The target is an archaeal thioredoxin, a member of a family of small redox proteins whose active site carries two cysteines in a short W-C-x-x-C motif.

Target sequence: MERLTGADFDGTKLSRDGTLAVTFSAKWCPYCRDFMAKFKTAELSVEKAMGDVTDEESALWDDFKLEVVPTLVLFRDGEAVWRRDGARHVGLNGADIDALRAAL

The site lies around that motif. Target residues K27, W28, C29, P30, Y31 and R33 form its center, with W28 offering a broad aromatic surface. On one side are the acidic E56 and E57, with W61 and D62 nearby; on the other are E67, V68 and V69, followed by the basic R88 and H89. A binder therefore meets a greasy middle flanked by charges of both signs. The structures and the outcomes described here all come from a prediction model, not from measurements, and real binding may differ.

The binder is a nanobody, a single antibody domain that makes contact mainly through three loops, CDR1 to CDR3. Its residues are numbered sequentially along the chain, not by an antibody scheme.

Starting nanobody: QVQLQESGGGLVQAGGSLRLSCAASGRTDSIEIMGWFRQAPGTEREFVAAILWSGGSAYYADSVKGRFTISIDKAKNTVYLQMNSLKPEDTAVYYCAAQDRRLPTMRMHYWGQGTQVTVSS

Predicted complex (target, then binder):
């Protein structure tokens, strides 16, 4: 699974064509670890990536107005077109991956 | 609010060890995660290690895994970073940070002043 950082974005715009499902995730976040295990193994018709926000100075926190991680975002031709924020103290789960599939 | 005070920094030769401490005071009952970040001159501050306050699960940056150990003493409201097999590239100011589970953002809410660690070759 590809790792993306702030260098891969201009604001919220991803520098690539096509469709990409990105989970914003931090290594110090237990909910991220649990969700990433599910996300890595999920069968999706689109490519998957991890948006790494482990570094507190990452521009992605401010640019995507992230409050809670994990946060799942679908990009089409570089534009964020669908988003699911994790719930504080809960994170994301398989139902959120099902919702992503429905948005594809 | 929460105040964080680091200690234990200093000068050490490569291959040596140091133990950093971070004492938390104030309204510490809501701390969910504590961790260590570091910043070398001319670089962005980077993650080193973090620990869940309640369960003690620990997380590490790849560059320090196997050499550094984070631990907590809840009775003293203190987190520790044991740094072994130190390398010159570990030279940095080390910052303690804490996350308050009551606040809506998960970004670290409280930061210490930093303690200098210098590893000479």
């Amino acid at each position: 699974m590809e790792r993306l950082t702030g260098a891969d974005f201009d604001g919220t715009k991803l520098s690539r064509d096509g469709t990409l499902a990105v989970t914003f995730s931090a290594k110090w976040c237990p909910y991220c670890r649990d969700f990433m295990a599910k996300f890595k193994t999920a069968e999706l018709s689109v490519e998957k990536a991890m948006g790494d926000v482990t570094d507190e100075e990452s521009a992605l926190w401010d640019d995507f107005k992230l409050e809670v991680v994990p946060t799942l975002v679908l990009f089409r031709d570089g534009e964020a077109v669908w988003r699911r924020d994790g719930a504080r103290h809960v994170g994301l789960n398989g139902a959120d991956i099902d919702a992503l599939r429905a948005a594809l | 609010q929460v105040q964080l005070q680091e200690s234990g920094g200093g000068l050490v030769q490569a291959g040596g060890s140091l133990r950093l401490s971070c004492a938390a005071s104030g309204r510490t009952d809501s701390i969910e995660i504590m961790g260590w970040f570091r910043q070398a001159p001319g670089t962005e501050r980077e993650f080193v290690a973090a620990i869940l306050w309640s369960g003690g699960s620990a997380y590490y940056a790849d560059s320090v895994k196997g050499r550094f150990t984070i631990s907590i003493d809840k009775a003293k409201n203190t987190v520790y970073l044991q740094m072994n097999s130190l390398k010159p590239e570990d030279t940095a100011v080390y910052y303690c940070a804490a996350q308050d589970r009551r606040l809506p953002t998960m970004r670290m809410h409280y930061w210490g002043q930093g303690t200098q660690v210098t590893v000479s070759s």

In the starting model, binder M106 in CDR3 sat against W28, C29, V68, V69 and R88 of the target, and its backbone was hydrogen-bonded to the backbone of E67. Binder E32 in CDR1 formed a salt bridge with R88, binder R107 paired with E56 and D62, and binder Y59 in CDR2 lay against W28, P30 and R33. Each round below compares a variant with the parent, the best design so far.

Round 1 made two replacements in CDR3, Q99K and P104A. The predicted effect was strongly negative, and the parent was kept. In the parent, Q99 lightly touched W28 and R88, while P104 grazed E67, V68 and R88. The variant had no reliably predicted placement, so its contacts cannot be compared. One plausible factor is that K99 brought a positive charge toward the positive R88, but the pair was never separated, so P104A may share the blame.

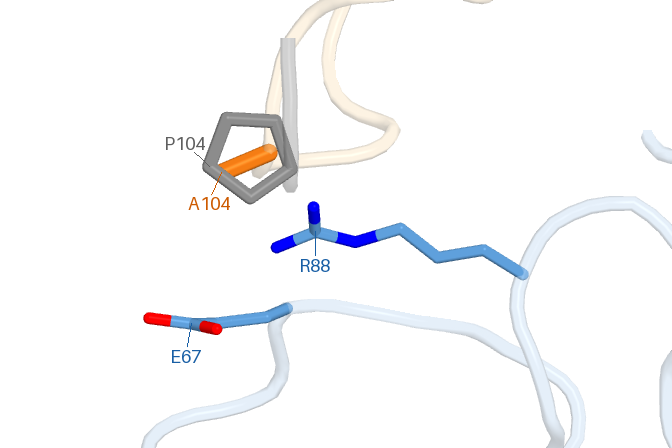
Close-up of P104A, with the old side chain gray, the new one orange and target residues E67 and R88 blue. Throughout, dashed lines are the polar contacts of just the one model drawn; the discussion ignores those that don't recur across predictions.

Round 2 combined M34V in CDR1 with M108L in CDR3. This variant was predicted to bind more tightly and became the new parent. Residue 34 had no steady target contact before or after. M108 had lain against W28 and E56, with a backbone hydrogen bond to E56; L108 kept only W28. Elsewhere, E32 gained a hydrogen bond to H89 and I33 settled on W28 and P30, while F37 lost its contact with E56. The gain may reflect better greasy packing around W28, though neither replacement can be credited alone.

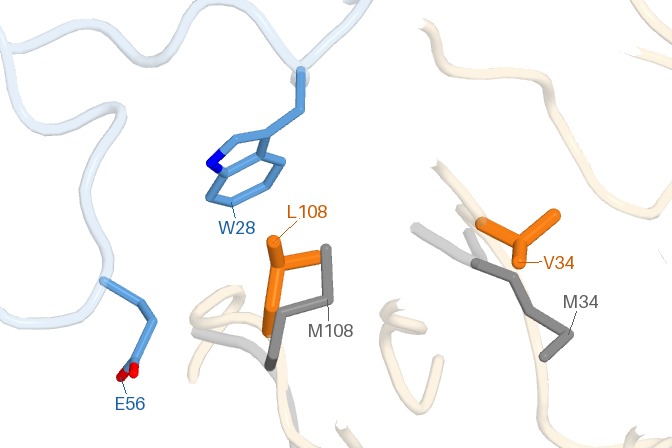
Close-up of M34V and M108L, with target residues W28 and E56 in blue.

Round 3 tried R107N and L108F, neighbors in CDR3. Predicted binding was about unchanged, so the parent stayed. R107 had hydrogen-bonded to the backbone of E56, rested on W61 and formed a salt bridge with D62; N107 had no steady contact with the target. F108 still packed against W28, as L108 had. Losing a whole set of polar contacts without a predicted penalty is surprising, and the contacts do not settle why.

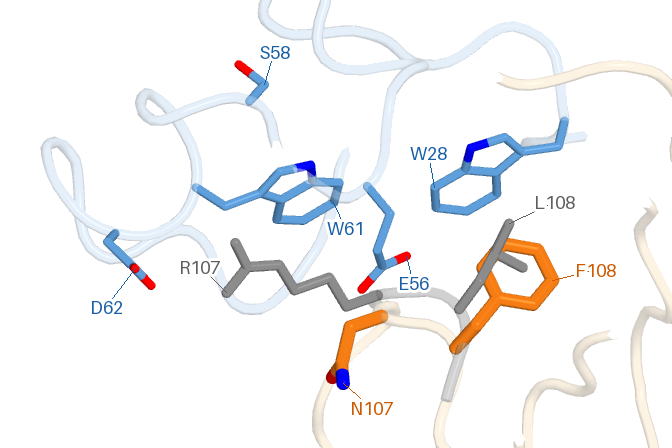
Close-up of R107N and L108F beside target residues W28, E56, S58, W61 and D62.

Round 4 introduced R101K and L103G, also in CDR3. The predicted effect was neutral, and the parent was retained. Both residues had reached R88 through backbone hydrogen bonds, and both still did so afterward. That probably explains the tolerance, since a backbone bond can survive a change of side chain. The salt bridge between binder E32 and R88 was lost in this model, while T105 gained packing on E67.

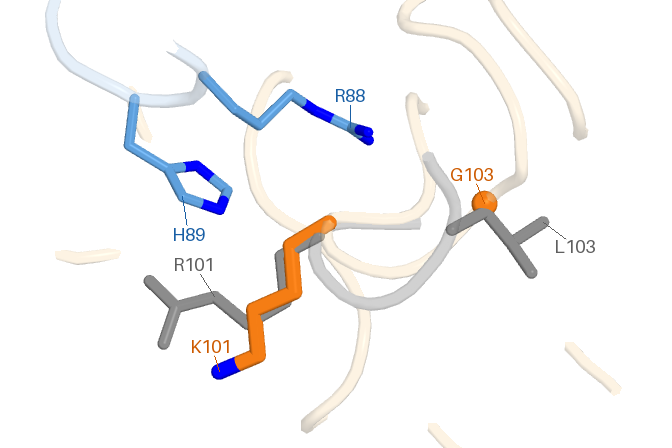
Close-up of R101K and L103G with target residues R88 and H89.

Round 5 paired E32D in CDR1 with T105D in CDR3. The variant was predicted to bind about as well as the parent, which was not replaced. E32 had bonded to Y31 and H89 and formed a salt bridge with R88. The shorter D32 kept only the H89 hydrogen bond. D105 lay against E67, where T105 had made only light contacts. An acid beside an acid is not an obvious match, yet no clear cost was predicted for the pair.

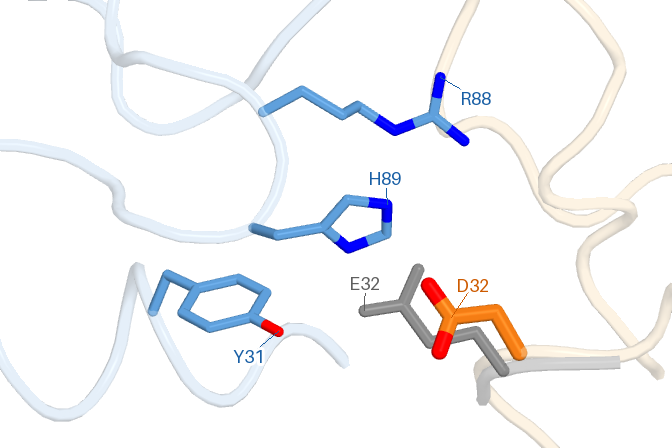
Close-up of E32D, showing target residues Y31, R88 and H89.

Round 6 made one replacement, Q99L in CDR3. Predicted binding was stronger, and L99 was carried forward. Its direct contacts hardly changed: like Q99, it lightly touched W28 and R88. M106 gained packing on W28, while Y59 lost both its packing on W28 and a hydrogen bond to that residue's backbone. The contacts therefore give no full explanation, although a greasy side chain may suit the edge of W28 better than a polar amide.

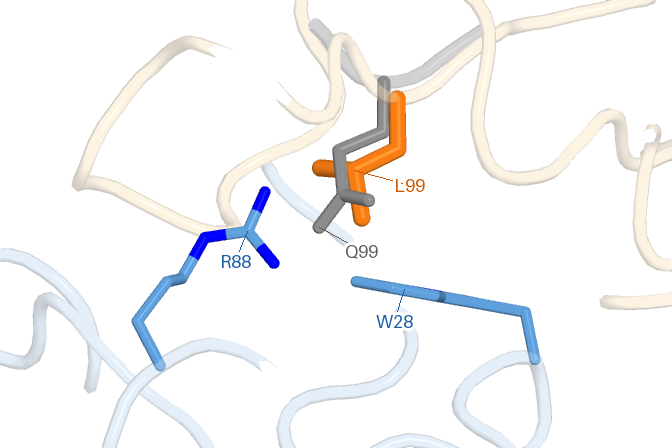
Close-up of Q99L near target residues W28 and R88.

Round 7 brought in I33R in CDR1 and L103I in CDR3. The pair was predicted to bind much more weakly, and the parent was kept. I33 had packed on W28 and P30, whereas R33 of the binder reached only P30. I103 preserved the backbone hydrogen bond to R88. A50 lost its contact with W28 and L52 its contact with P30, although Y59 regained W28. A likely reason is that a charged side chain fits poorly in this greasy area, but the pairing leaves some doubt.

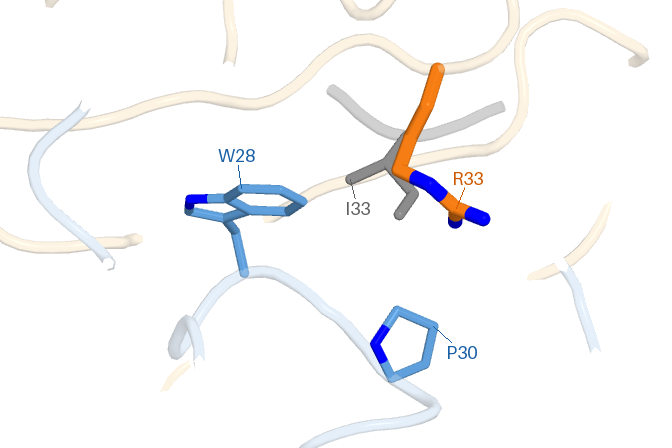
Close-up of I33R with target residues W28 and P30.

Round 8 tested M106W, at the center of CDR3. The predicted effect was strongly negative, leaving the parent in place. M106 had packed on W28, Y31, V68, V69 and R88. W106 kept Y31 and V68 and added H89, but lost W28, V69 and R88; the backbone pairing with E67 survived. Around it, the E32 salt bridge to R88 and the backbone hydrogen bonds from D100 to R88 and R101 to H89 disappeared. The larger, more rigid tryptophan probably could not fill the space that methionine had occupied.

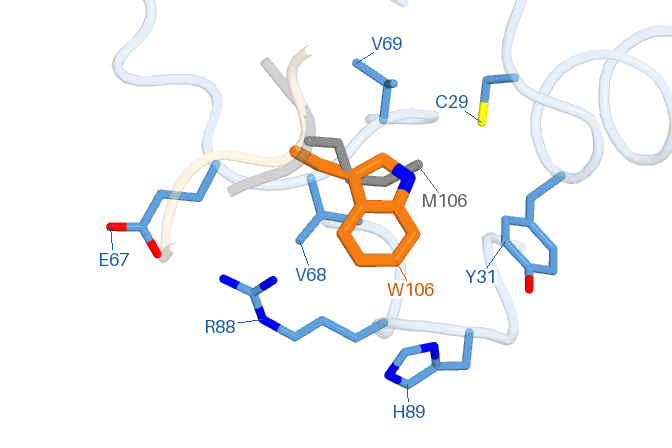
Close-up of M106W among target residues C29, Y31, E67, V68, V69, R88 and H89.

Round 9 joined Y59E in CDR2 with R107H in CDR3. Little change was predicted, and the parent remained. Y59 had packed on P30 and R33 of the target; E59 still did, and added a salt bridge to R33. H107 kept a hydrogen bond to E56 and its packing on W61, but lost R107's salt bridge to D62. Gains and losses of charge pairing may have offset each other, though the two replacements were not tested apart.

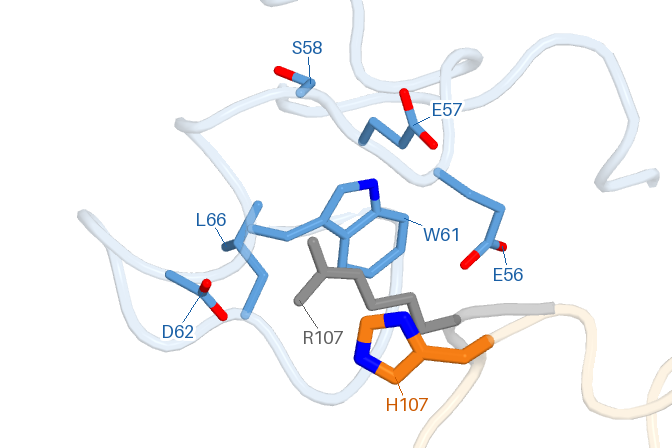
Close-up of R107H, with target residues E56, E57, S58, W61, D62 and L66 drawn.

Round 10 placed two prolines side by side in CDR1, E32P and I33P. Predicted binding was far weaker, so neither was adopted. E32 had hydrogen-bonded to Y31 and formed a salt bridge with R88, and I33 had packed on W28 and P30. The model gave no trustworthy placement for the variant. Proline carries no charge to pair with R88 and restricts the backbone, so the loop may have lost both its chemistry and its shape.

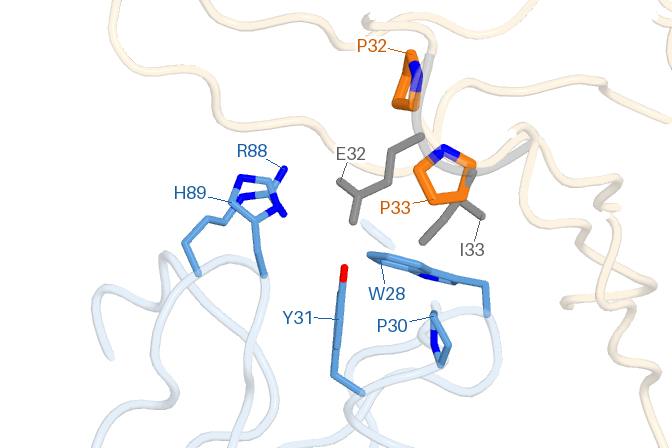
Close-up of E32P and I33P laid onto the parent's pose, with target residues W28, P30, Y31, R88 and H89.

Round 11 made the single replacement Y59W in CDR2. The variant was predicted to bind more tightly and became the parent. Y59 had packed on P30 and R33; W59 kept both, added W28, and hydrogen-bonded to the backbone of K27. In exchange, I33 and A50 lost their packing on W28, and R45 lost a salt bridge with E56. The larger aromatic surface, which can still hydrogen-bond, seems well matched to this stretch of the target.

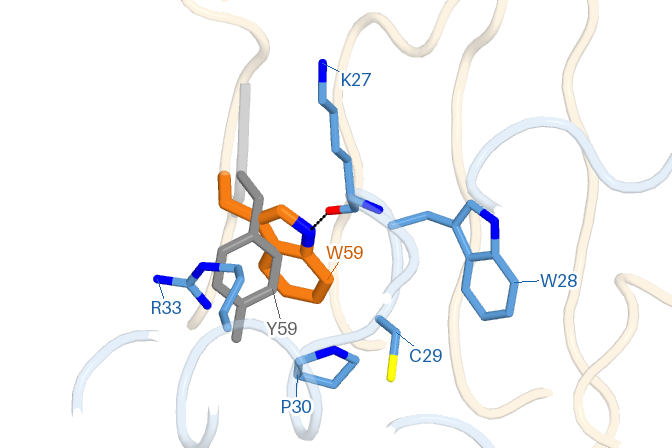
Close-up of Y59W against target residues K27, W28, C29, P30 and R33.

Round 12 took CDR3 position 99 from leucine to tryptophan, L99W. The predicted effect was strongly negative, and L99 was retained. L99 had only grazed W28 and R88, while W99 packed on H89. The model lost the E32 salt bridge to R88, the D100 backbone hydrogen bond to R88 and M106's packing on R88. The bulk of tryptophan probably disturbed the neighboring contacts, at a cost greater than its new one repaid.

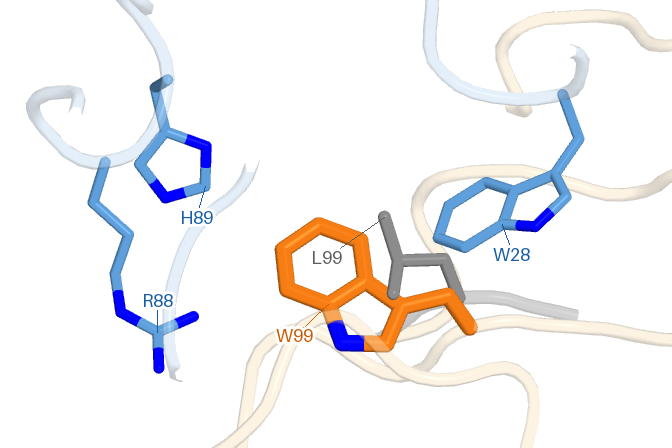
Close-up of L99W with target residues W28, R88 and H89.

Round 13 tried L103R in CDR3. Predicted binding stayed about the same, and the parent did not change. The backbone hydrogen bond from position 103 to R88 was present before and after, with no other listed contact altered. The side chain itself seems to matter little here, which would explain why even a positive charge was tolerated.

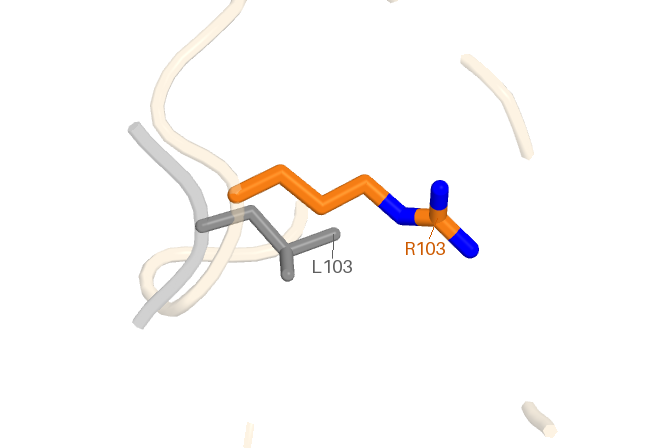
Close-up of L103R, where no target residue is close enough to be drawn.

Round 14 replaced a nearby CDR3 residue, R101K. The predicted effect was neutral, and R101 was kept. Both arginine and lysine held a backbone hydrogen bond to H89. Since the positive charge was also preserved, a similar result is chemically reasonable.

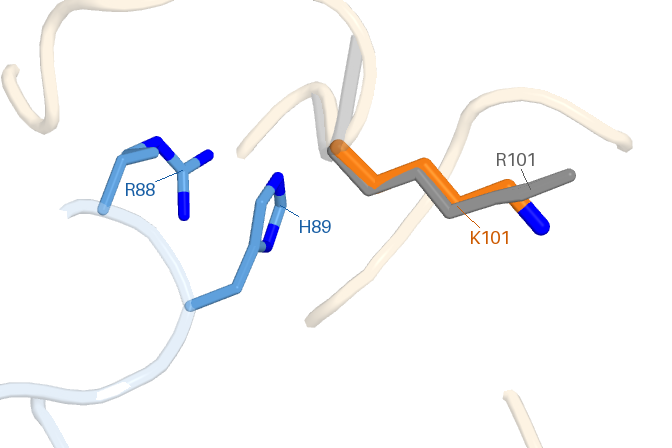
Close-up of R101K near target residues R88 and H89.

Round 15 returned to the same position with R101Q. Again the variant was predicted to match the parent, which was retained. Q101 kept the backbone hydrogen bond to H89 despite losing the charge. This suggests that the backbone, more than the side chain's charge, does the work at position 101.

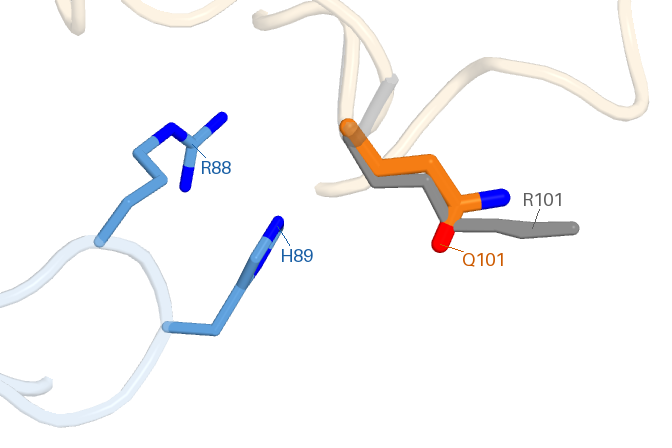
Close-up of R101Q near target residues R88 and H89.

Round 16 combined L52V in CDR2 with L108H in CDR3. Predicted binding was stronger, and both replacements passed into the new parent. V52 packed on P30, which L52 had only brushed. H108 gave up L108's packing on W28 for a hydrogen bond to E56. Next to it, H109 gained packing on W28 and hydrogen bonds to E56 from both its backbone and its side chain, while W111 lost its packing on E56. The polar histidine may suit the acidic E56, but the share owed to L52V is unknown.

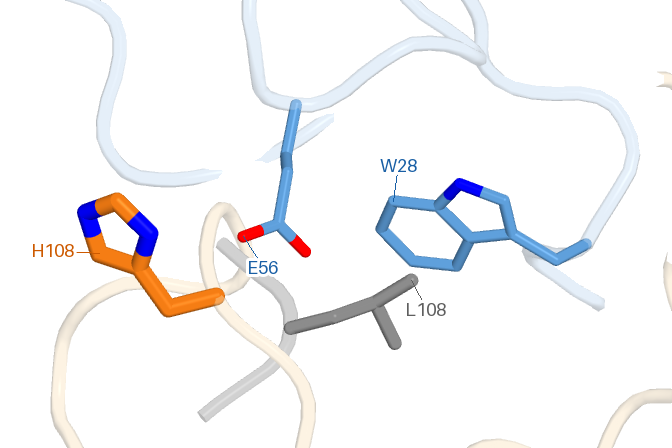
Close-up of L108H with target residues W28 and E56.

Round 17 changed two adjoining CDR3 residues, P104T and T105N. No clear change was predicted, so the parent stood. T104 made the same light contacts with E67, V68 and R88 as P104, and N105 packed on E67 as T105 had. H109 lost its side-chain hydrogen bond to E56. The similar local contacts fit the neutral result.

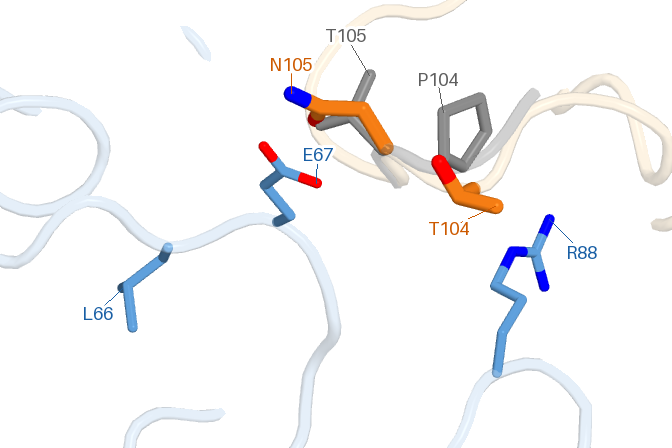
Close-up of P104T and T105N beside target residues L66, E67 and R88.

Round 18 trimmed a small CDR2 residue further, A50G. Predicted binding was again about level, and A50 stayed. A50 had barely met W28, and G50 had no steady contact. E32 gained a hydrogen bond to H89 while H109 lost one to E56. With so little side chain involved at the start, a small effect is unsurprising.

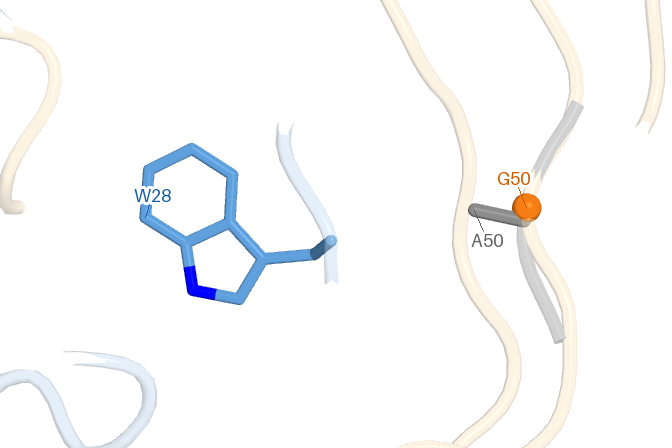
Close-up of A50G with target residue W28.

Round 19 enlarged another CDR2 side chain, V52I. The predicted effect was neutral, and V52 was retained. V52 had packed on P30, whereas I52 touched it only lightly. Both are greasy and similar in size, which may be why the weaker contact carried no clear predicted cost.

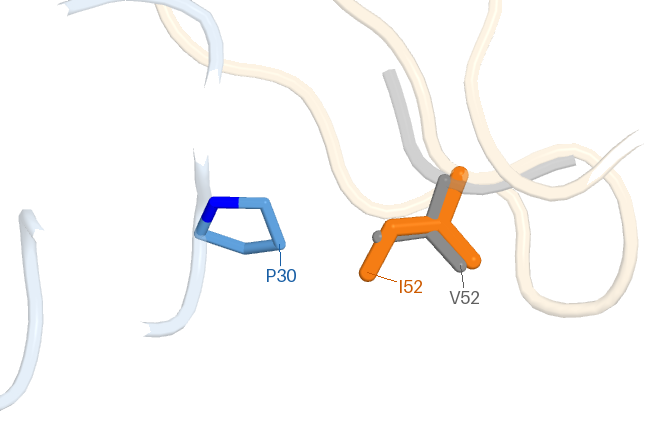
Close-up of V52I with target residue P30.

The best design was therefore the parent from round 16, carrying M34V, L52V, Y59W, Q99L and M108H relative to the start. It was predicted to bind far more tightly than the starting nanobody, with a confidently modelled interface.

Final nanobody: QVQLQESGGGLVQAGGSLRLSCAASGRTDSIEIVGWFRQAPGTEREFVAAIVWSGGSAWYADSVKGRFTISIDKAKNTVYLQMNSLKPEDTAVYYCAALDRRLPTMRHHYWGQGTQVTVSS

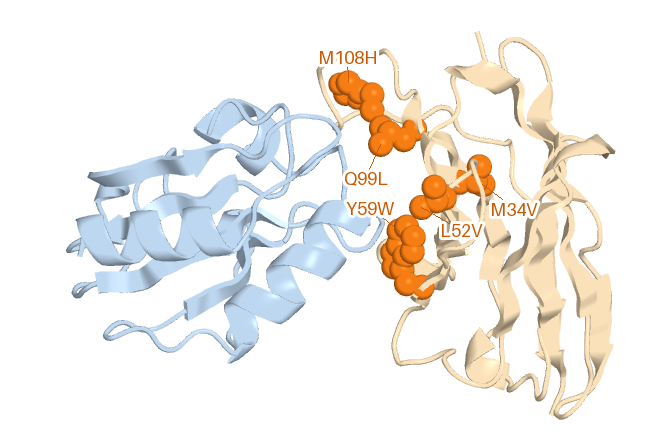
The whole final complex, with the target pale blue, the binder pale orange and the side chains that differ from the start shown as orange spheres.

For this target, the predictions favor a greasy, well-fitted center. Binder position 106 carries much of it: methionine reaches W28, Y31, V68, V69 and R88, and tryptophan there was strongly disfavored. Position 59 favors a large aromatic, with tryptophan covering W28, P30 and R33. Position 99 favors leucine over glutamine or the bulkier tryptophan; lysine also appeared in a failed pair. Position 33 seems to need a greasy side chain such as isoleucine, since arginine and proline both failed there, though each came with a partner. A small greasy residue serves at position 52.

Around that center, charge and polarity matter. An acid at position 32 suits R88 and H89, and histidine at 108 can meet E56, although leucine and phenylalanine were also accepted at 108 in other pairs. R107 makes many contacts, yet its replacements in two pairs carried no clear predicted cost, so a busy residue is not always a critical one.

Positions 101 and 103 work mainly through the backbone and tolerate varied side chains, making them good places to adjust other properties. The predictions advise against forcing bulk into positions 99 or 106, putting a charge at 33, or placing prolines in CDR1 at 32 and 33.